The target is a TRAM domain-containing protein from a Bacteroidales bacterium.

Target sequence: MLTGLSHKKHEEFLLLNKDTVAGVLFEKTRSEGMITGYTGNYIRVEYPWNSALAGTIKKVRLKDLSGENRMSIDIID

Starting antibody Fv, numbered sequentially along each chain: VH: EVQLVESGGGLVKPGGSLRLSCAASGFSLSSYSFSWVRQTPEKRLEWVATIYYRTSSAYFPDSVQGRFTISRDNAKNSLYLQMNSLRAEDTAVYYCARLERFGDNLIRKSWGQGTTVTVSS VL: DIVMTQTPLSLSVTPGQPASISCKSSQSLLDSDDEIDLNWYLQKPGQSPQLLIYLVANRASGVPDRFSGSGSGTDFTLKISRVEAEDVGVYYCLQRNFLPPTFGGGTKVEIK

Predicted complex (target, then binder):
């Protein structure tokens, strides 16, 4: 019950960022065909693996919840 | 046994729309990511779309971005490719392919048998 | 986009003899994660493609050990140590390190 309530508040925070533009630092390793990264305010994002993104910072638009603690993105630049 | 069966192909005029279906059996569609891949008349293989297993988010190459969408219906264990604003260059056999997860034995036959789309005046 | 160039375009092999197929990428696939996501597929006549090799060198379940993959950087090879009649078809490589994922143009293998 308490975990479910905390999860709901976290999802609400993520959704407040829907459609905003942010810089993302992409990690250098892949997981199940995905690359992940973080915004400056620690939103975890995911995108299909692309070696050109690894270890770089890219401007993105945050889209939707993509998993428990992740958002999907569009790469802008 | 893992099976994917595509359907919904046909002849359509340029600018038209078509919805392809991919019915999965022998496994839960919700547990896997999928790609649509097409094979042109020249036998070239081209990636068309990917949908990740955790979400309805989908990814497309520039050539179809904005014209194609992908969705899944877990209750029907099926995946769909909606194709709009079709062009002659979209003529191909369309396959759905299951993407493997780490820890799984990667199998030889993870693609469907394909459905043919012909875009012609 | 990364171009995957396969050679030869076609190959006619006496049964029991070896075959070798090359796949070259327009950029190095070796990058920061040290993993090269390079697959090989066989499309037998009238069938959809099926997976033979994943991650450069690993055979898919049930693939005979006469198939082997190797390579790194830009140069990748599929070898068949002894070609059998059931190996006839078109072979494709696929890279998934860069978006979009791209296939090679194919190599047709026939028995002579």
């Amino acid at each position: 019950m308490l975990t479910g309530l905390s999860h709901k508040k976290h999802e609400e925070f993520l959704l407040l960022n829907k459609d905003t533009v942010a810089g993302v630092l992409f990690e250098k390793t892949r997981s199940e065909g995905m690359i992940t990264g973080y915004t400056g305010n620690y939103i975890r994002v995911e995108y299909p693996w692309n070696s050109a993104l690894a270890g770089t910072i890219k401007k993105v638009r945050l889209k939707d919840l993509s998993g428990e603690n992740r958002m999907s993105i569009d790469i802008i630049d | 046994e893992v099976q994917l069966v595509e359907s919904g192909g046909g002849l359509v005029k340029p600018g038209g729309s078509l919805r392809l279906s991919c019915a999965a059996s022998g496994f839960s569609l919700s547990s896997y990511s999928f790609s649509w891949v097409r094979q042109t008349p020249e036998k070239r293989l081209e990636w068309v779309a990917t949908i990740y297993y955790r979400t309805s988010s989908a990814y497309f190459p520039d050539s179809v971005q904005g014209r194609f969408t992908i969705s899944r219906d877990n209750a029907k264990n099926s995946l769909y490719l909606q194709m709009n604003s079709l062009r002659a260059e979209d003529t191909a056999v369309y396959y759905c392919a299951r993407l493997e997860r780490f820890g799984d034995n990667l199998i030889r036959k993870s693609w469907g048998q394909g459905t043919t789309v012909t875009v012609s005046s | 986009d990364i171009v995957m160039t396969q050679t030869p375009l076609s190959l006619s092999v006496t049964p029991g003899q070896p075959a070798s197929i090359s796949c070259k990428s327009s950029q190095s696939l070796l990058d920061s994660d040290d993993e090269i996501d390079l697959n090989w597929y066989l499309q037998k006549p009238g069938q959809s493609p099926q997976l033979l090799i994943y991650l450069v060198a690993n055979r898919a379940s049930g693939v005979p050990d006469r198939f082997s993959g190797s390579g790194s950087g830009t140069d990748f090879t599929l070898k068949i140590s002894r070609v059998e009649a059931e190996d006839v078809g078109v072979y494709y490589c696929l890279q998934r390190n860069f978006l979009p994922p791209t296939f090679g143009g194919g190599t047709k293998v026939e028995i002579k």

All structures and outcomes here are computed, and none has been measured in an experiment.

Is the mutant with VL D31A and VL N97Q predicted to be a stronger binder? No, it is a weaker one. In the starting design, VL Asp31 rests against target Ser51 and hydrogen-bonds to it, while VL Asn97 bonds to target Trp49 and Ser51, partly through backbone atoms. Alanine has no polar side chain, and glutamine lengthens the amide's reach. The mutant cannot be placed reliably on the target, so its contacts offer no explanation. The starting design remains the incumbent, the best so far.

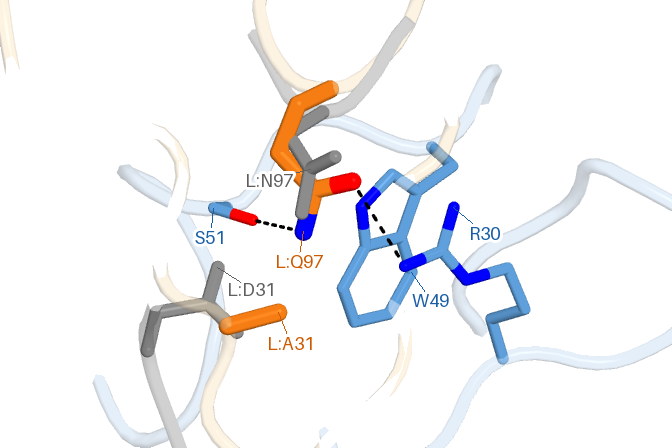
VL D31A and N97Q beside target Arg30, Trp49 and Ser51, with old side chains in gray, new ones in orange and target residues in blue. These views use one predicted model apiece and draw its polar contacts as dashes; the discussion ignores those that don't recur across predictions.

Does pairing VH Y53W with VH R54Y enhance predicted binding? No, it reduces binding sharply. In this stretch of CDR-H2, VH Tyr53 only grazes target Glu32, and VH Arg54 lies near the like charge of target Arg70. Removing that repulsion sounds helpful, but the mutant has no trustworthy pose. The bulky rings may fit poorly together, though that is a guess, and both are dropped.

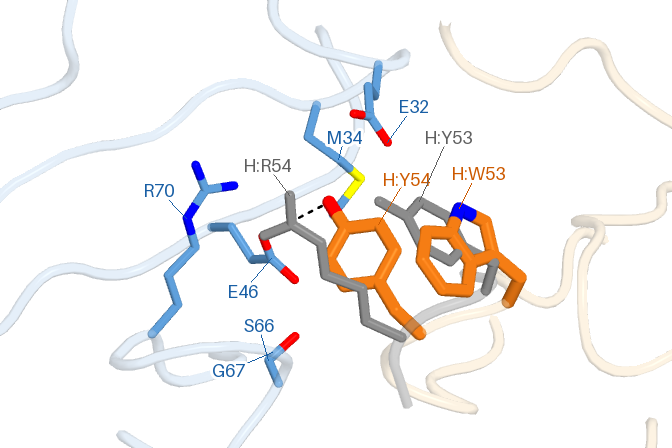
VH Y53W and R54Y near target Glu32, Met34, Glu46 and Arg70.

In which direction does predicted affinity move with VH T55L and VH S56R? Upward. VH Thr55 lay against target Ser66, whereas leucine reaches target Met34 and Glu46. VH Ser56 had no lasting contact, and arginine just brushes target Leu65. Fitting a larger nonpolar side chain against methionine is a plausible source of the gain, although neither substitution is tested alone. The gain comes despite losing the VH Arg101 salt bridge to target Glu32 and a VL Asn97 hydrogen bond to target Ser51. This mutant becomes the incumbent.

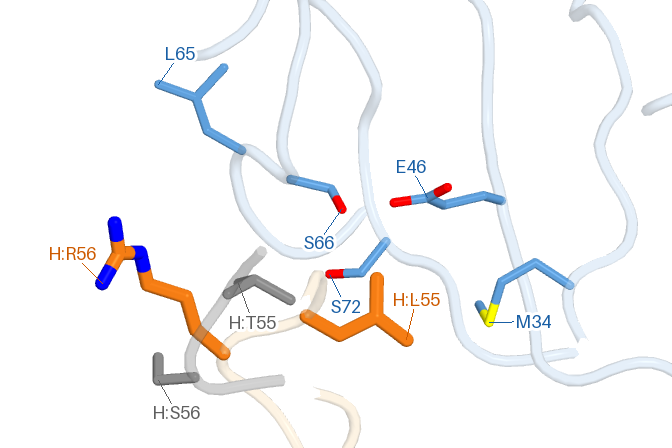
VH T55L and S56R with target Met34, Glu46, Leu65 and Ser66.

Would VH Y53R and VL R96Q strengthen the modelled grip? Yes, they strengthen it. The hydrogen bond that VH Tyr53 makes to target Glu32 in the incumbent becomes a salt bridge with arginine. VH Arg101 regains its own bridge to that glutamate, and VH Arg54 picks up contacts with target Ser31 and Glu32. In CDR-L3, VL position 96 only skims target Trp49 before and after. Positive charge around an acidic loop residue makes chemical sense, but the credit belongs to the pair. Both substitutions join the incumbent.

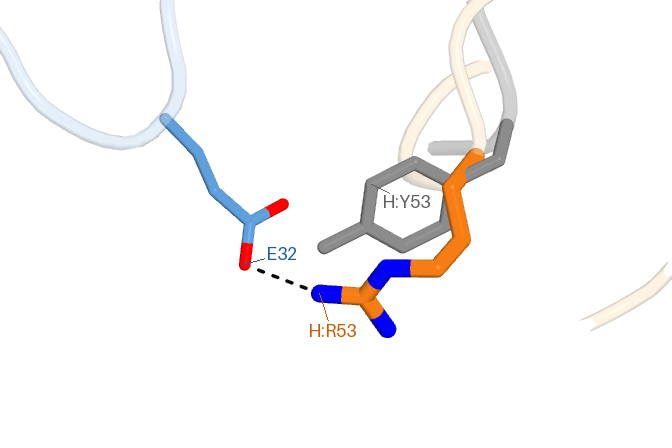
VH Y53R next to target Glu32.

Does computed binding rise after VH S57E and VL F98A? No, it falls. VH Ser57 hardly met target Ser72, and glutamate now forms a salt bridge with target Lys63. In CDR-L3, however, VL Phe98 covered target Ser51 and Ala52 in a short helix, while alanine makes only glancing contact with target Asn50 and Ser51. Losing the ring may cost more than the bridge returns. Neither substitution is kept.

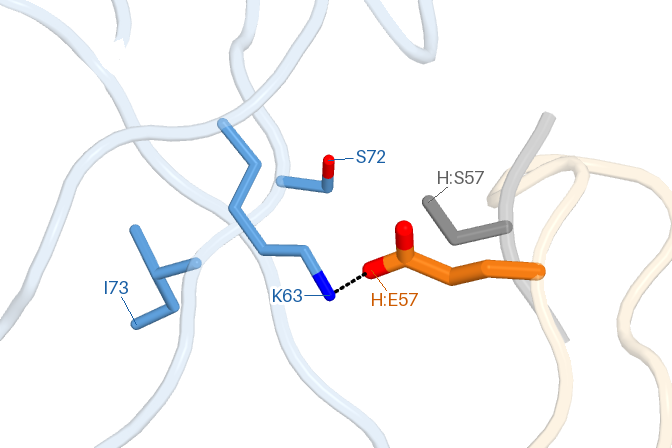
VH S57E near target Lys63, Ser72 and Ile73.

VH S57E with VL N97Q: good idea or bad idea for binding? Neither, really, as predicted binding holds steady. VH Glu57 again bridges to target Lys63, though it also lies near the like charge of target Asp64. VL Gln97 preserves asparagine's backbone bonding to target Trp49 and Ser51 and adds hydrogen bonds to target Arg30 and Ser51. Extra polar contacts need not pay, perhaps because they replace bonds to water. The incumbent stands, and the comparison points toward VL F98A as the cause of the previous drop.

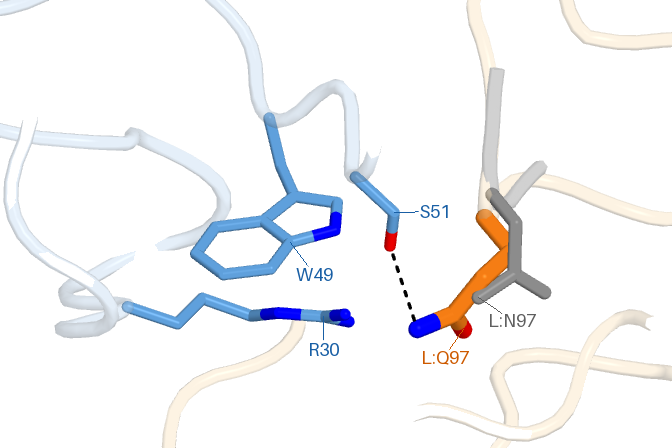
VL N97Q with target Arg30, Trp49 and Ser51.

Is a mutant carrying VH Y52D and VH Y59I expected to bind more strongly? No, it binds more weakly. VH Tyr52 lay against target Met34 and Pro48, and aspartate retains only the methionine. VH Tyr59 met target Tyr47 and Pro48, and isoleucine retains only the proline. A small charged group is probably a poor match for this largely nonpolar patch, though this mutant cannot separate the substitutions. It is set aside.

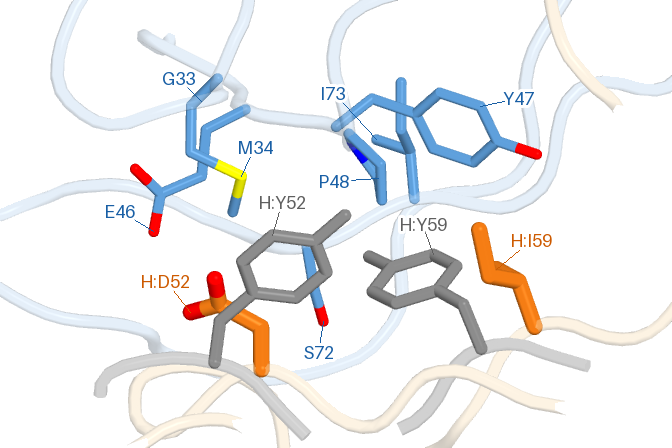
VH Y52D and Y59I around target Met34, Glu46, Tyr47 and Pro48.

Do VL N97Q and VL F98A together enhance modelled binding? No, they reduce it, and the incumbent stays. VL Gln97 keeps the backbone bonds and reaches target Arg30, but VL Ala98 again gives up the close fit against target Ser51 and Ala52. Both mutants with F98A decline, while their other substitutions are tolerated together. That suggests the phenylalanine matters, and it makes VL D31A the likelier culprit in the first mutant, although that one had a different background.

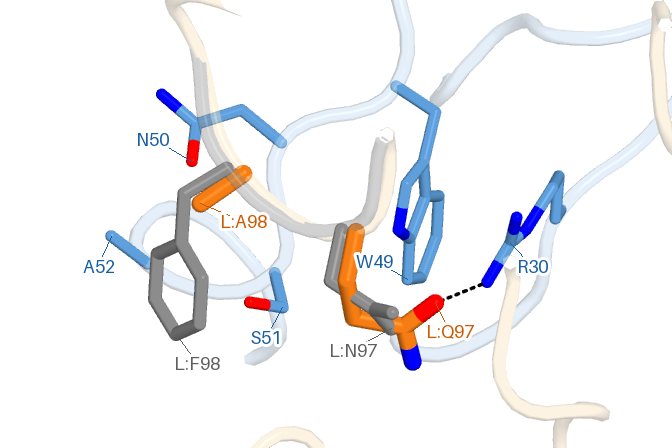
VL N97Q and F98A beside target Arg30, Trp49, Ser51 and Ala52.

Which way does expected affinity go with VH R53K and VH Y59A? Nowhere much, so the incumbent is retained. Lysine fails to maintain arginine's salt bridge to target Glu32, and alanine loses tyrosine's contact with target Tyr47 and Pro48. Meanwhile, VH Arg54 bridges to target Glu32 and VH Leu55 meets target Pro48. These neighbors may be compensating, so a visible contact is not necessarily an essential one.

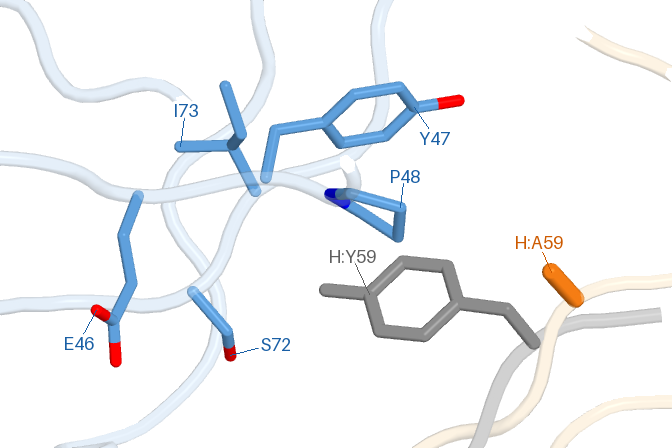
VH Y59A near target Glu46, Tyr47 and Pro48.

Would VH R54E with VL L99I tighten the predicted grip? No, it stays roughly where it was, and neither is adopted. VH Arg54 had engaged target Ser31, Glu32 and Glu46, while glutamate makes no persistent contact. VH Arg56 now bridges to both target glutamates, which may explain why a charge reversal is tolerated. VL Ile99 keeps leucine's nonpolar contact with target Tyr47, Pro48 and Asn50 and also reaches target Trp49.

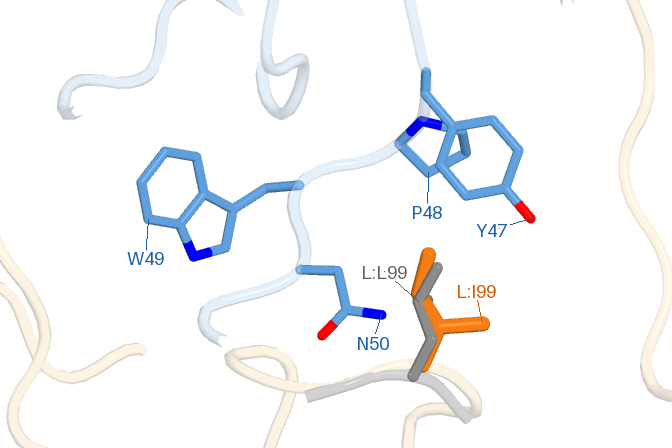
VL L99I against target Tyr47, Pro48, Trp49 and Asn50.

Does binding rise in the model after VL D34G and VL A57S? No, it stays flat, leaving the incumbent in place. Glycine removes the contact of VL Asp34 with target Trp49, but VL Asp31 gains a hydrogen bond to that residue. The salt bridge to target Arg30 passes from VL Asp37 to VL Asp33, suggesting that the acidic residues of CDR-L1 can cover for one another. VL position 57, in CDR-L2, makes no regular contact in either form.

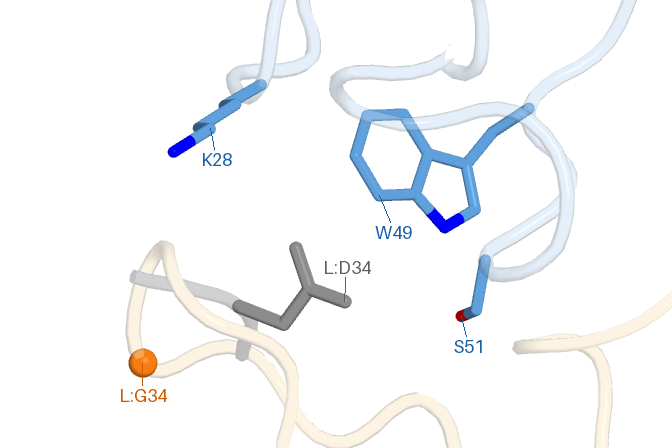
VL D34G near target Lys28, Trp49 and Ser51.

How about VH R101K with VH L106Y, helpful or harmful? Neither, since computed binding holds steady. In CDR-H3, lysine preserves both the close contact and the salt bridge of VH Arg101 with target Glu32, so either positive side chain seems adequate. VH Leu106 touched target Glu32 and Gly33, while tyrosine keeps only the glycine. The incumbent carries on.

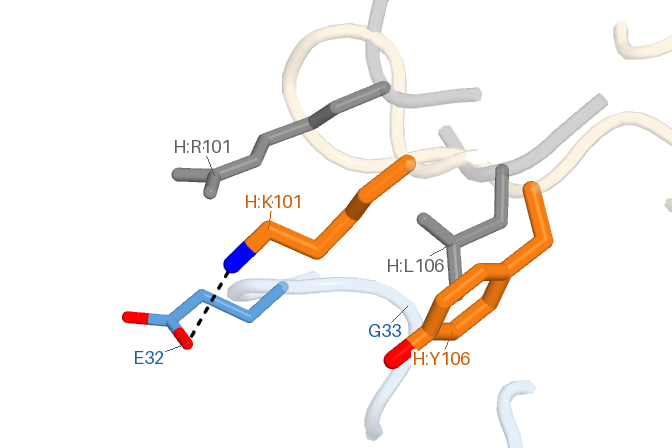
VH R101K and L106Y beside target Glu32 and Gly33.

Is the mutant with VH R53L and VH Y59T a stronger binder in the prediction? No, it binds about as well and is not taken forward. Leucine cannot form the salt bridge to target Glu32, and threonine leaves target Tyr47 and only brushes target Pro48. Once again VH Arg54 bridges to the glutamate and VH Leu55 meets the proline. Even the charge at VH position 53 appears dispensable here.

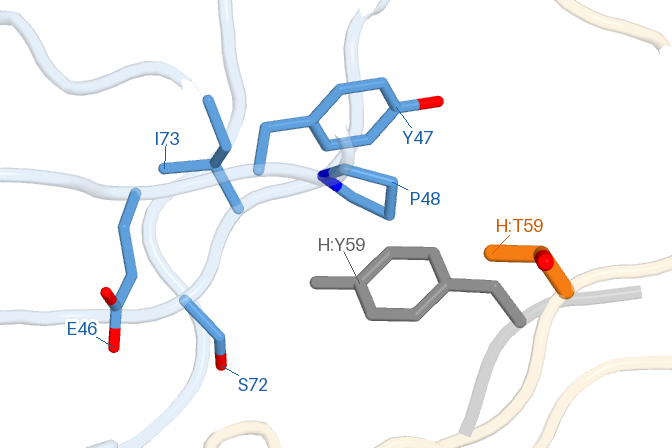
VH Y59T near target Glu46, Tyr47 and Pro48.

Does combining VH Y52D and VH D104T enhance expected binding? No, it reduces binding, so both are discarded. VH Asp52 loses tyrosine's contacts with target Met34 and Pro48 and sits near the like charge of target Glu46. In CDR-H3, VH Thr104 keeps aspartate's backbone hydrogen bonds to target Glu32 and Gly33 and its contact with target Arg30, but loses target Ser31. Y52D has now appeared with different partners and declined each time, making it the leading suspect.

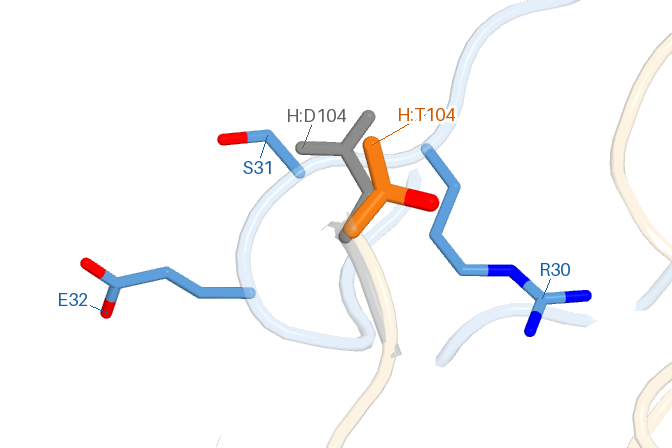
VH D104T alongside target Arg30, Ser31 and Glu32.

Where does modelled affinity move with VH R56V and VH Y59L? It stays put, and so does the incumbent. Valine gives up arginine's faint contact with target Leu65, while leucine keeps target Pro48 but not target Tyr47. Tolerance of valine hints that T55L mattered more than S56R in the earlier gain. Tolerance of another aliphatic residue at VH position 59 also shifts suspicion from Y59I toward Y52D.

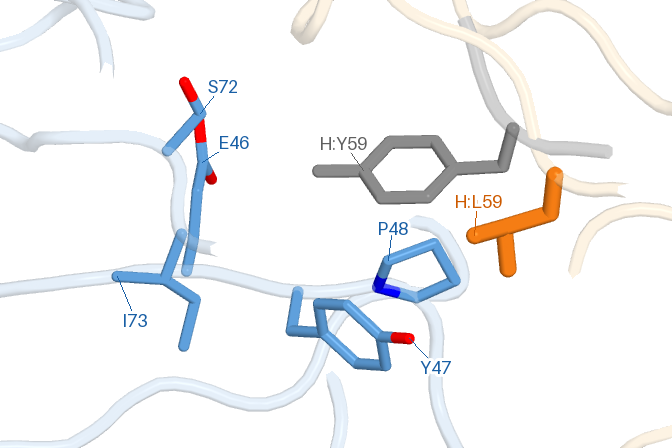
VH Y59L near target Glu46, Tyr47 and Pro48.

Would VH R53K and VH D104N strengthen the computed hold on the target? No, it remains about the same, and neither is kept. VH Lys53 again lacks the salt bridge to target Glu32. VH Asn104, like threonine, loses target Ser31 but stays against target Arg30 and preserves the backbone bonds to target Glu32 and Gly33. Those bonds need no negative side chain, which may be why the neutral amide serves.

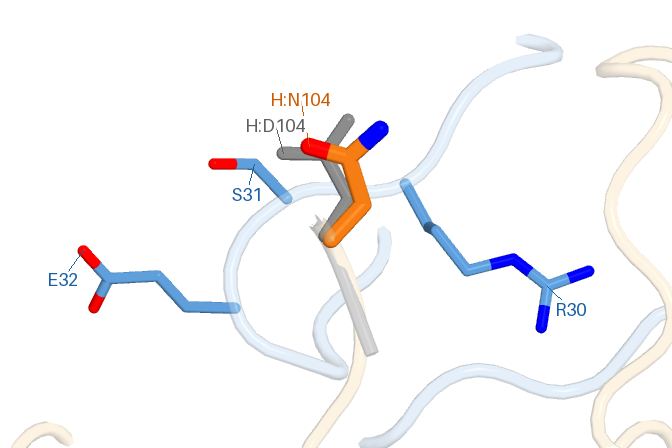
VH D104N alongside target Arg30, Ser31 and Glu32.

Does predicted binding rise after VH R53P and VH R56Y? No, it stays flat, and the incumbent holds. Proline loses the salt bridge to target Glu32. Tyrosine exchanges a light touch on target Leu65 for contact with target Asp64 and a backbone hydrogen bond with target Ser72, while VH Leu55 loses target Met34. The gains and losses may offset one another.

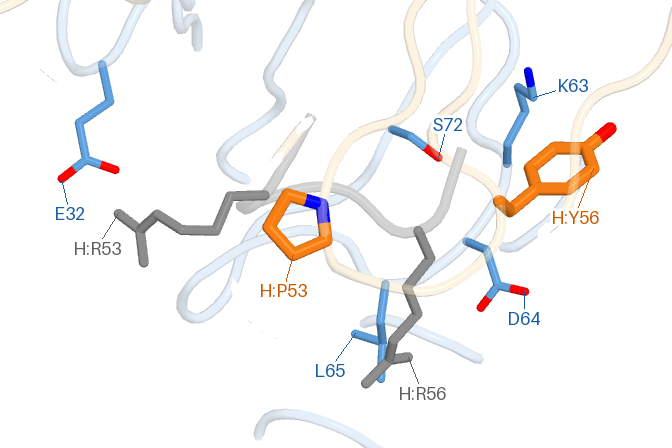
VH R53P and R56Y with target Glu32, Asp64, Leu65 and Ser72.

The best design overall carries VH Y53R, T55L and S56R with VL R96Q. It is predicted to bind far better than the starting design, with moderate confidence in the modelled interface.

Final sequence: VH: EVQLVESGGGLVKPGGSLRLSCAASGFSLSSYSFSWVRQTPEKRLEWVATIYRRLRSAYFPDSVQGRFTISRDNAKNSLYLQMNSLRAEDTAVYYCARLERFGDNLIRKSWGQGTTVTVSS VL: DIVMTQTPLSLSVTPGQPASISCKSSQSLLDSDDEIDLNWYLQKPGQSPQLLIYLVANRASGVPDRFSGSGSGTDFTLKISRVEAEDVGVYYCLQQNFLPPTFGGGTKVEIK

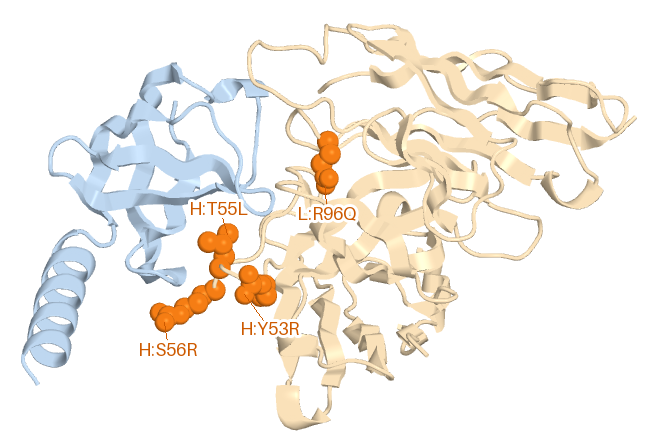
The final complex, with the target in pale blue, the binder in pale orange and side chains that differ from the start as orange spheres.

What does this target want from a binder? The predictions favor nonpolar cover for target Met34 and Pro48, supplied by VH Tyr52 and probably helped by VH Leu55, and an aromatic ring at VL position 98 against target Ser51 and Ala52. Leucine or isoleucine at VL position 99 suits the stretch from target Tyr47 to Asn50. Backbone hydrogen bonds persist with aspartate or asparagine at VH position 104 and with asparagine or glutamine at VL position 97.

The predictions also favor positive charge near target Glu32, with arginine or lysine at VH position 101 and help from CDR-H2, while acidic CDR-L1 residues face target Arg30. VH positions 53, 56 and 59 accept varied side chains, and an added salt bridge to target Lys63 brings no evident gain. The substitutions to avoid are VH Y52D and VL F98A and, with less certainty about the cause, VL D31A and the combination of VH Y53W and R54Y.